# A nanobody against a Tim44-like domain

The nanobody covers a surface made mostly of beta strands, edged by loops, on a Tim44-like domain-containing protein from Pseudomonadota. Aliphatic and aromatic side chains lie there among charged ones. All structures and binding outcomes here are computed predictions, not measurements.

Target: MYAEIKLDIDERHGATQRTEVVTLNADVLEASEEGHRQIVSVRFHGMLREDSEQATPFDETWHLSRPADASRGWVVAGIQQNI

Starting nanobody: QVQLVESGGGLVQAGGSLRLSCAASGNLSIFNIVGWYRQTPGSQRELVATILIIRGSGAGNTNYVDSVKGRFTISGDNAKNTVYLQMSSLKPEDTAVYYCNLIQISLSERGVDDYWGQGTQVTVSS

The predicted pose of the binder on its target:
């Protein structure tokens, strides 16, 4: 399910590969509480360019969670590729 | 490091209004999800509203829990690194400590960090 994509979208240069975000959009799809956990789901989608190649689309949804009792902070519970 | 400071709480009569502020300082990422939560003694922190903040652009979409839809509005001011919660038509059941949370998203690291303020009391009298 999870595809590992190395993205260098901050100012730091990657070791062997350069990825440039050409466009990037984000949408919070859900912010809810489920049982004893709080859930935030955010979709990231846009276009990437690697090593000066043609831009290609990306589209993925991040699922974030935390226990509602505040025992721990938010973590990435999963990442889903939409394409 | 990110620090959050809430302000704007206080005592208000039912039907009244308050505006909460959450000012952020420190090293913000490009994508942050800012949320307001509230808690009464003996209960868990309840999600109230979220807003997507994109540094250098503007506020993205918002989300609200059903109990506050139509009464509360979350908004952002990127120039001030501040998020607001405008609360209107307040009810006694809105009485709580309100906390600001910032989820700092790193797409390159595929991870998040989050930060909390210390809270601000809102008391709605009938």
């Amino acid at each position: 399910m999870y595809a590992e994509i190395k993205l260098d979208i901050d100012e730091r240069h990657g070791a062997t590969q350069r990825t440039e975000v050409v466009t990037l959009n984000a949408d919070v799809l859900e912010a809810s509480e489920e049982g004893h956990r709080q859930i935030v789901s955010v979709r990231f989608h846009g276009m990437l360019r690697e090593d000066s190649e043609q831009a290609t689309p990306f589209d993925e949804t991040w699922h974030l969670s935390r226990p509602a009792d505040a025992s721990r902070g938010w973590v990435v519970a999963g990442i889903q590729q939409n394409i | 490091q990110v620090q959050l400071v809430e302000s704007g709480g206080g005592l208000v009569q039912a039907g009244g209004s308050l505006r909460l502020s959450c000012a952020a300082s420190g090293n913000l990422s490009i994508f942050n999800i800012v949320g307001w939560y509230r808690q009464t003694p003996g209960s868990q922190r309840e999600l109230v509203a979220t807003i997507l903040i994109i540094r250098g652009s503007g506020a993205g979409n918002t989300n609200y829990v059903d109990s506050v839809k139509g009464r509360f509005t979350i908004s952002g001011d990127n120039a001030k690194n501040t998020v607001y919660l405008q609360m209107s038509s307040l009810k006694p059941e809105d009485t709580a400590v309100y906390y600001c949370n910032l989820i700092q998203i790193s797409l390159s690291e595929r991870g998040v960090d989050d930060y909390w303020g210390q809270g601000t009391q809102v008391t709605v009298s009938s």

Numbering is sequential along each chain and follows no antibody scheme. Each variant changes the reference, meaning the best nanobody so far, in its framework or its binding loops, CDR1 to CDR3.

## I to L at position 33, L to N at 52, R to L at 110

Is this a worse binder? Yes, it is predicted to bind far worse. In the reference, I33 in CDR1 meets target V28, V40 and V42, L52 in CDR2 touches target A26, and R110 in CDR3 forms a salt bridge with target E60. The variant cannot be placed reliably, so its contacts are unknown.

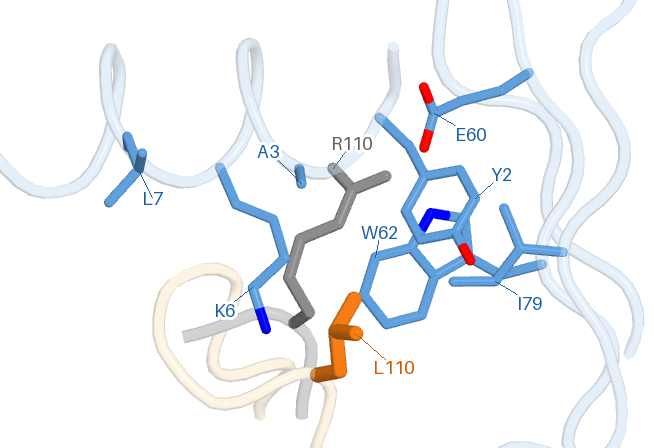
R to L at position 110, old side chain gray and new orange, with target residues including E60, W62 and I79 in blue. Throughout, dashed lines are the polar contacts of just the one model drawn; the text follows the consensus of the predictions, so the two can differ.

## I to F at position 33, I to T at 103, R to E at 110

Does this variant attach better? No, it is expected to attach far less well, and no dependable complex emerges. Threonine brings polarity to a CDR3 position that rested on target L64 and W74, while glutamate may repel target E60.

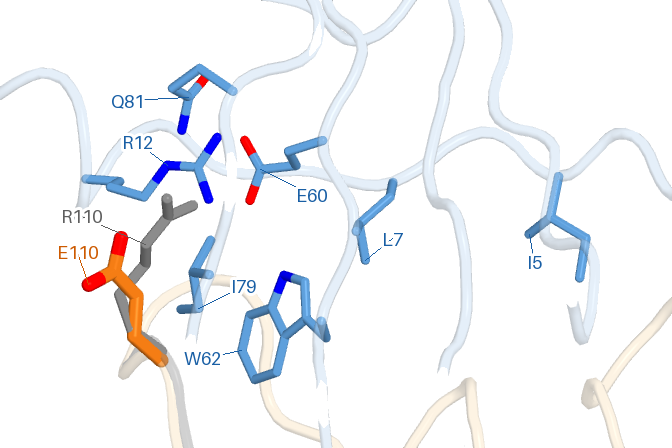
R to E at position 110, with target R12, E60 and W62.

## T to H at position 50, I to V at 103

How do these changes rate? Most likely harmful, by prediction. H50 in CDR2 adds target V28 to the contact with A31, but the shorter V103 loses target L64, and binder I33 leaves target V40 and V42. Thinner hydrophobic packing may outweigh the gain.

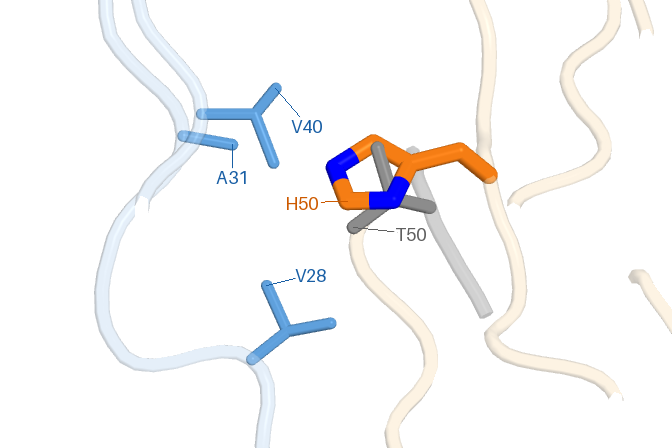
T to H at position 50, with target V28, A31 and V40.

## I to F at position 103, I to W at 105, R to H at 110

Tighter or looser? Much looser, as modelled, with no trustworthy placement. Binder I103 and I105 already lie against the target's aromatic rings, the latter on F44 and W62, so larger side chains may not fit.

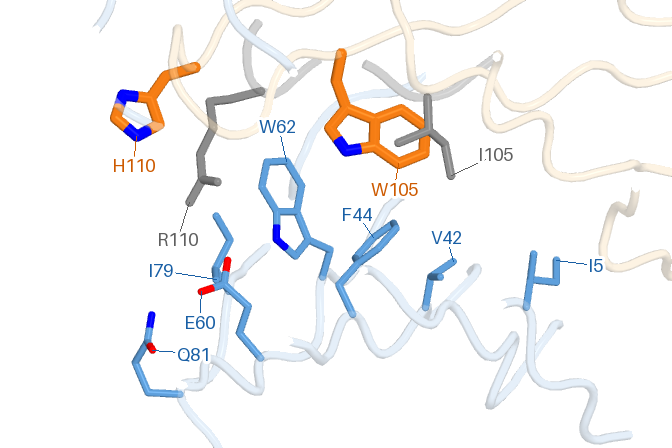
R to H at position 110 and I to W at 105, with target F44, E60 and W62.

## L to F at position 107, E to K at 109, R to V at 110

What happens to affinity? Predicted affinity increases, and this variant becomes the reference. In CDR3, F107 keeps leucine's contacts with target L24, F44 and W62 and adds I9 and F58. K109 now touches target E11. V110 gives up the salt bridge but lies against target R12 and W62. The phenyl ring plausibly fills the aromatic patch better, though the three changes share the credit.

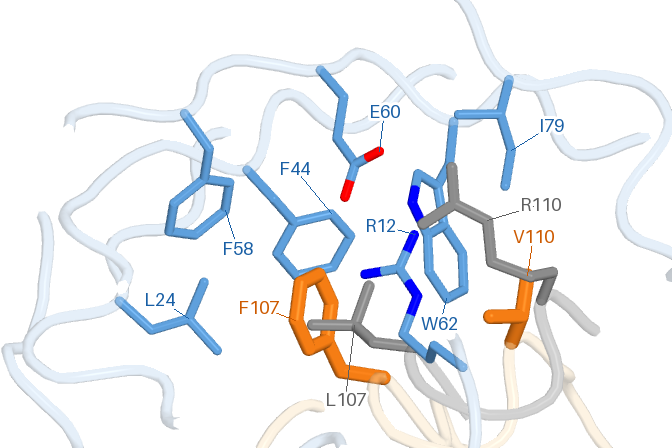
L to F at position 107 and R to V at 110, with target F44, F58, E60 and W62.

## I to F at position 54, N to I at 101, I to V at 103

Does binding suffer? Yes, it is computed to be far worse, and the binder's position is uncertain. I54 in CDR2 had touched target A3. In CDR3, isoleucine cannot reproduce the side-chain hydrogen bond from N101 to target W74, which may contribute.

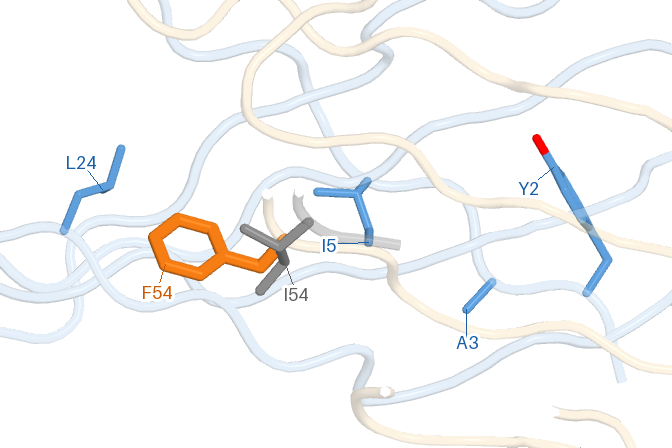
I to F at position 54, with target Y2, A3 and I5.

## I to Y at position 33, I to W at 105

Is attachment any better? No, it is predicted to be much poorer, without a credible bound arrangement. The isoleucines had rested on target V28 and V40, and on F44 and W62, respectively. Bulky rings may crowd these sites.

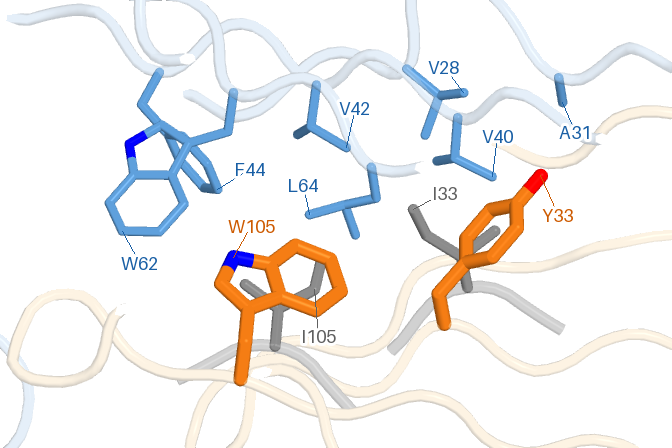
I to W at position 105 and I to Y at 33, with target V28, V40, F44 and W62.

## I to L at position 30, S to A at 108, G to D at 111

Helpful or harmful? Most likely beneficial, by prediction, and the changes carry forward. L30 in CDR1 touches target I5 as isoleucine did. A108 only grazes target I9, where serine packed, and D111 remains marginal beside target W62 and V76. The contacts do not explain the gain.

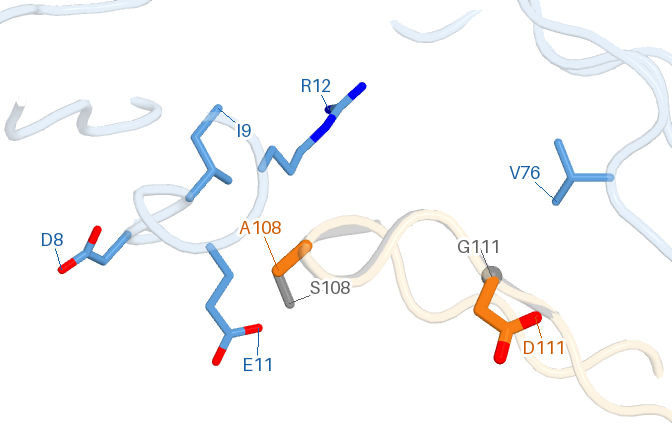
S to A at position 108 and G to D at 111, with target I9, E11 and V76.

## F to L at position 107, K to R at 109, V to R at 110

Does the hold tighten or loosen? It is expected to loosen. R110 restores the salt bridge with target E60 and R109 finds no steady partner, while L107 loses target L7, I9, L24 and F58. The charge pair apparently cannot repay the lost packing.

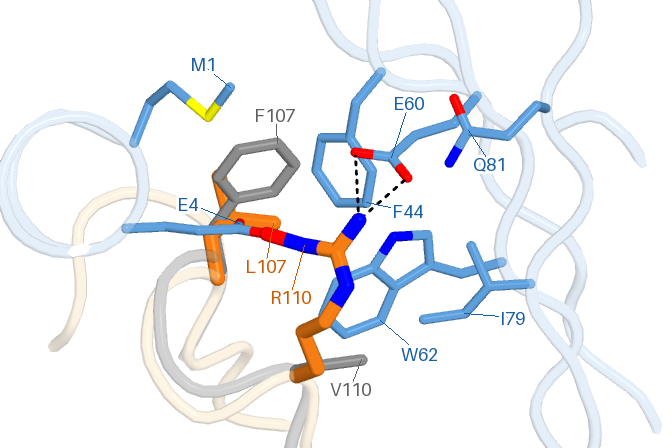
F to L at position 107 and V to R at 110, with target F44, E60 and W62.

## T to A at position 50, L to F at 52, I to F at 54

How does affinity respond? Computed affinity decreases. A50 loses target A31, and F54 stays on target M1. F52 trades target V28 for V42 and F44, while binder F31 loses target A26 and F44, suggesting that the new ring displaces a useful neighbour.

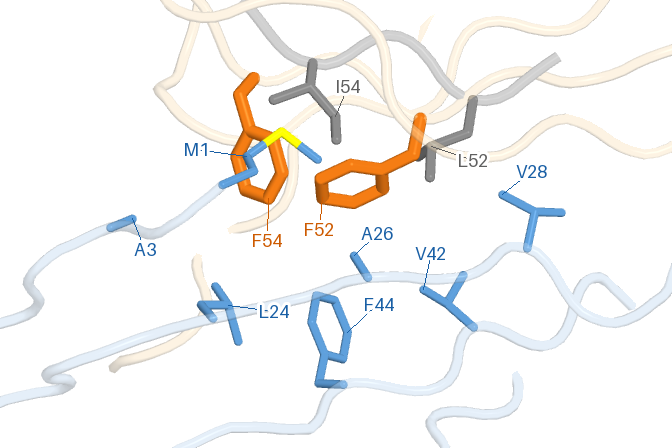
L to F at position 52 and I to F at 54, with target M1, A26, V42 and F44.

## S to T at position 29, Q to K at 104

Is the binder worse for these changes? No, it is predicted to bind better and becomes the reference. Neither position, in CDR1 and CDR3 respectively, touches the target steadily before or after, so the contacts offer no explanation.

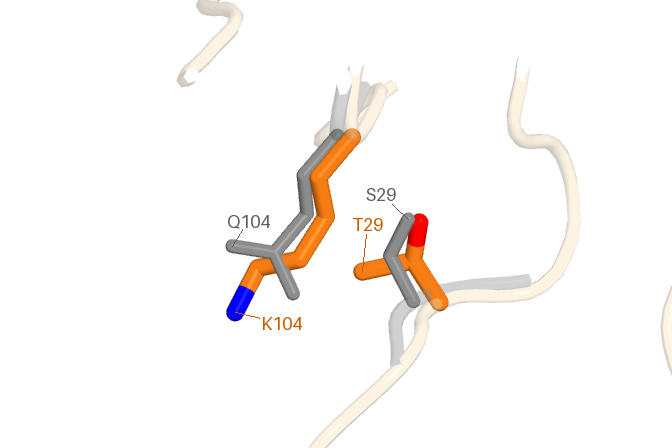
S to T at position 29 and Q to K at 104, with no target residue close enough to draw.

## N to F at position 101, F to G at 107, V to F at 110

Does the nanobody attach more firmly? No, far less firmly by prediction, and its placement is unresolved. Glycine removes the ring that met target L24, F44, F58 and W62, and F101 lacks the amide that bonded to target W74. Either loss could matter.

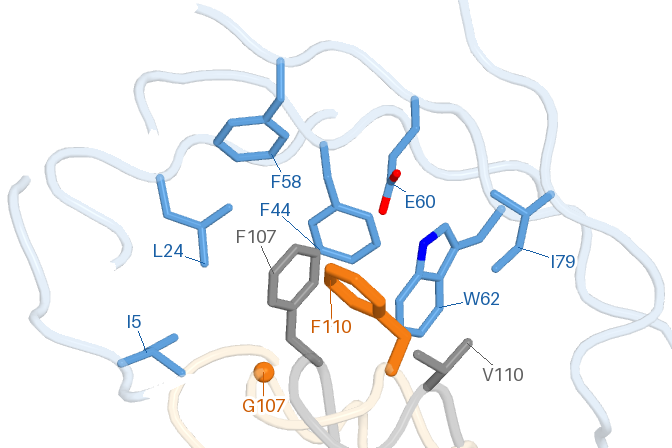
F to G at position 107 and V to F at 110, laid onto the reference's pose, with target F44, F58 and W62.

## I to A at position 103, F to L at 107

How should this pair be rated? Very harmful, the modelling suggests. A103 loses target L64, L107 loses target L24 and F58, and binder V112 leaves target V75 and V76. A new salt bridge from binder R55 to target E4 seems unable to compensate.

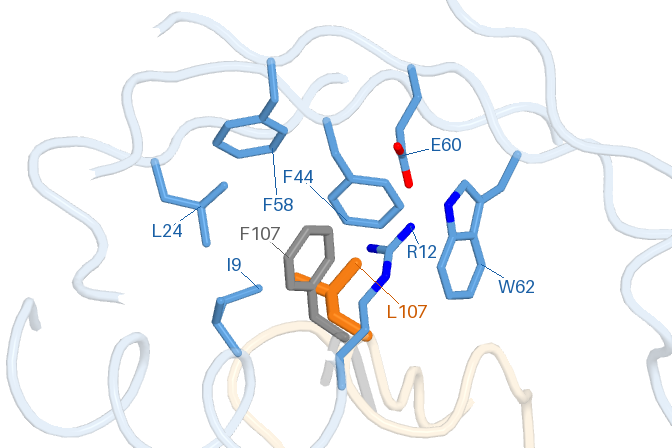
F to L at position 107, with target L24, F44, F58 and W62.

## F to I at position 31, I to V at 105, D to L at 111

Is binding tighter or looser? Far looser, as computed. I31 in CDR1 loses target N25 and A26, V105 loses target F44, and L111 stays peripheral. The smaller side chains at 31 and 105 probably leave the hydrophobic surface underfilled.

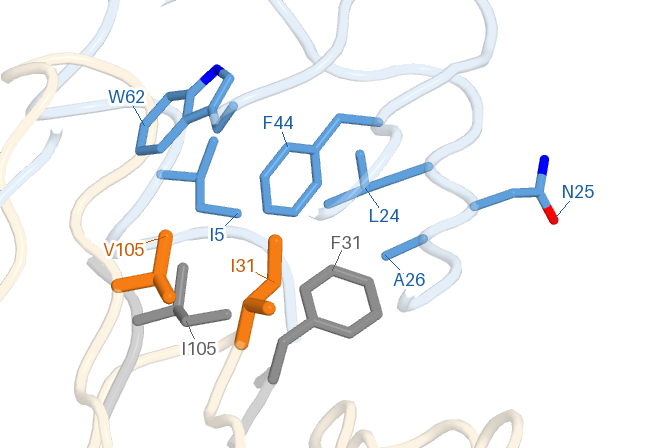
F to I at position 31 and I to V at 105, with target N25, A26, F44 and W62.

## G to S at position 56, F to P at 107, A to V at 108

What is the effect on affinity? Predicted affinity falls sharply. P107 gains a backbone hydrogen bond to target R12 but loses L24 and F58, and proline may also constrain the loop. S56 in CDR2 has no steady partner, and V108 only brushes the target.

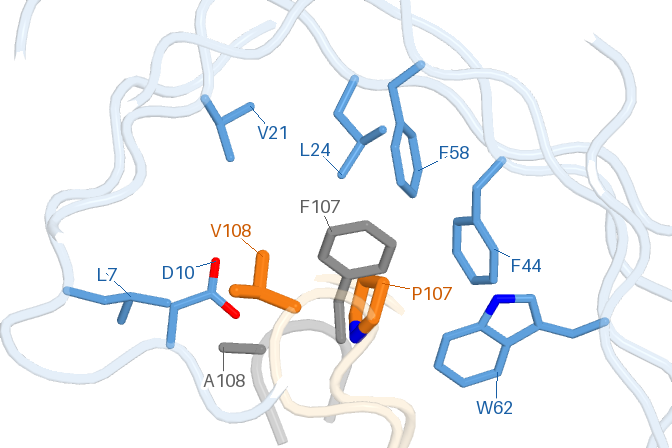
F to P at position 107 and A to V at 108, with target L7, L24, F44 and F58.

## S to D at position 57, I to F at 103, S to G at 106

Is this a poorer binder? Yes, it is expected to be far poorer, with no reliable fit. S57 in CDR2 had touched target M1. A ring at 103 may crowd target L64 and W74, and glycine may make CDR3 too flexible.

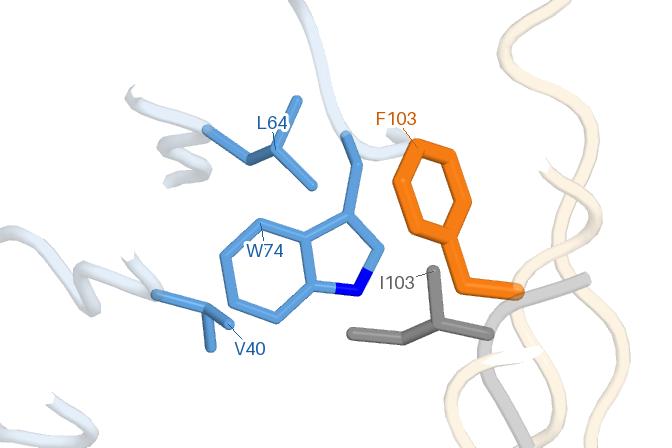
I to F at position 103, with target V40, L64 and W74.

## S to G at position 57, F to L at 107, D to G at 111

Does attachment improve? No, modelled attachment is far weaker. G57 loses target M1, G111 remains marginal, and L107 again falls short of target L24 and F58, consistent with a preference for phenylalanine there.

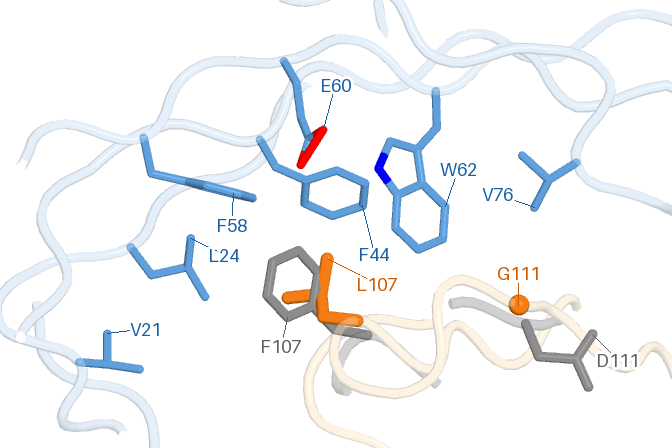
F to L at position 107 and D to G at 111, with target L24, F58, W62 and V76.

## What this target wants from a binder

The best design is the reference reached with S to T at position 29 and Q to K at 104. It also carries L30, F107, A108, K109, V110 and D111. It is predicted to bind far better than the start, with moderate confidence in its interface.

Final nanobody: QVQLVESGGGLVQAGGSLRLSCAASGNLTLFNIVGWYRQTPGSQRELVATILIIRGSGAGNTNYVDSVKGRFTISGDNAKNTVYLQMSSLKPEDTAVYYCNLIKISFAKVDVDDYWGQGTQVTVSS

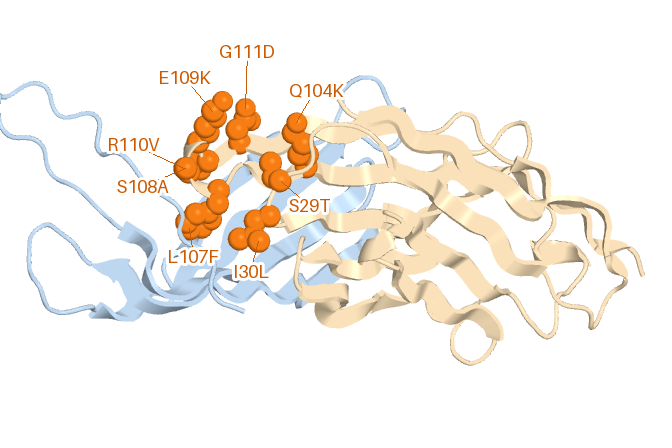
The final complex, target pale blue and binder pale orange, with side chains that differ from the start as orange spheres.

The predictions favor hydrophobic side chains of closely matched size, although no variant isolates a single change. Phenylalanine suits binder position 107, against target L24, F44, F58 and W62, and position 31, against target L24, A26 and F44. Isoleucine suits 33, 103 and 105. Binder N101 and D114 supply hydrogen bonds to target W74, while valine serves at 110 alongside F107 without a salt bridge.

The same predictions argue against rings at 33, 52, 103 or 105, smaller side chains at 31, 103, 105 or 107, and nonpolar replacements for N101.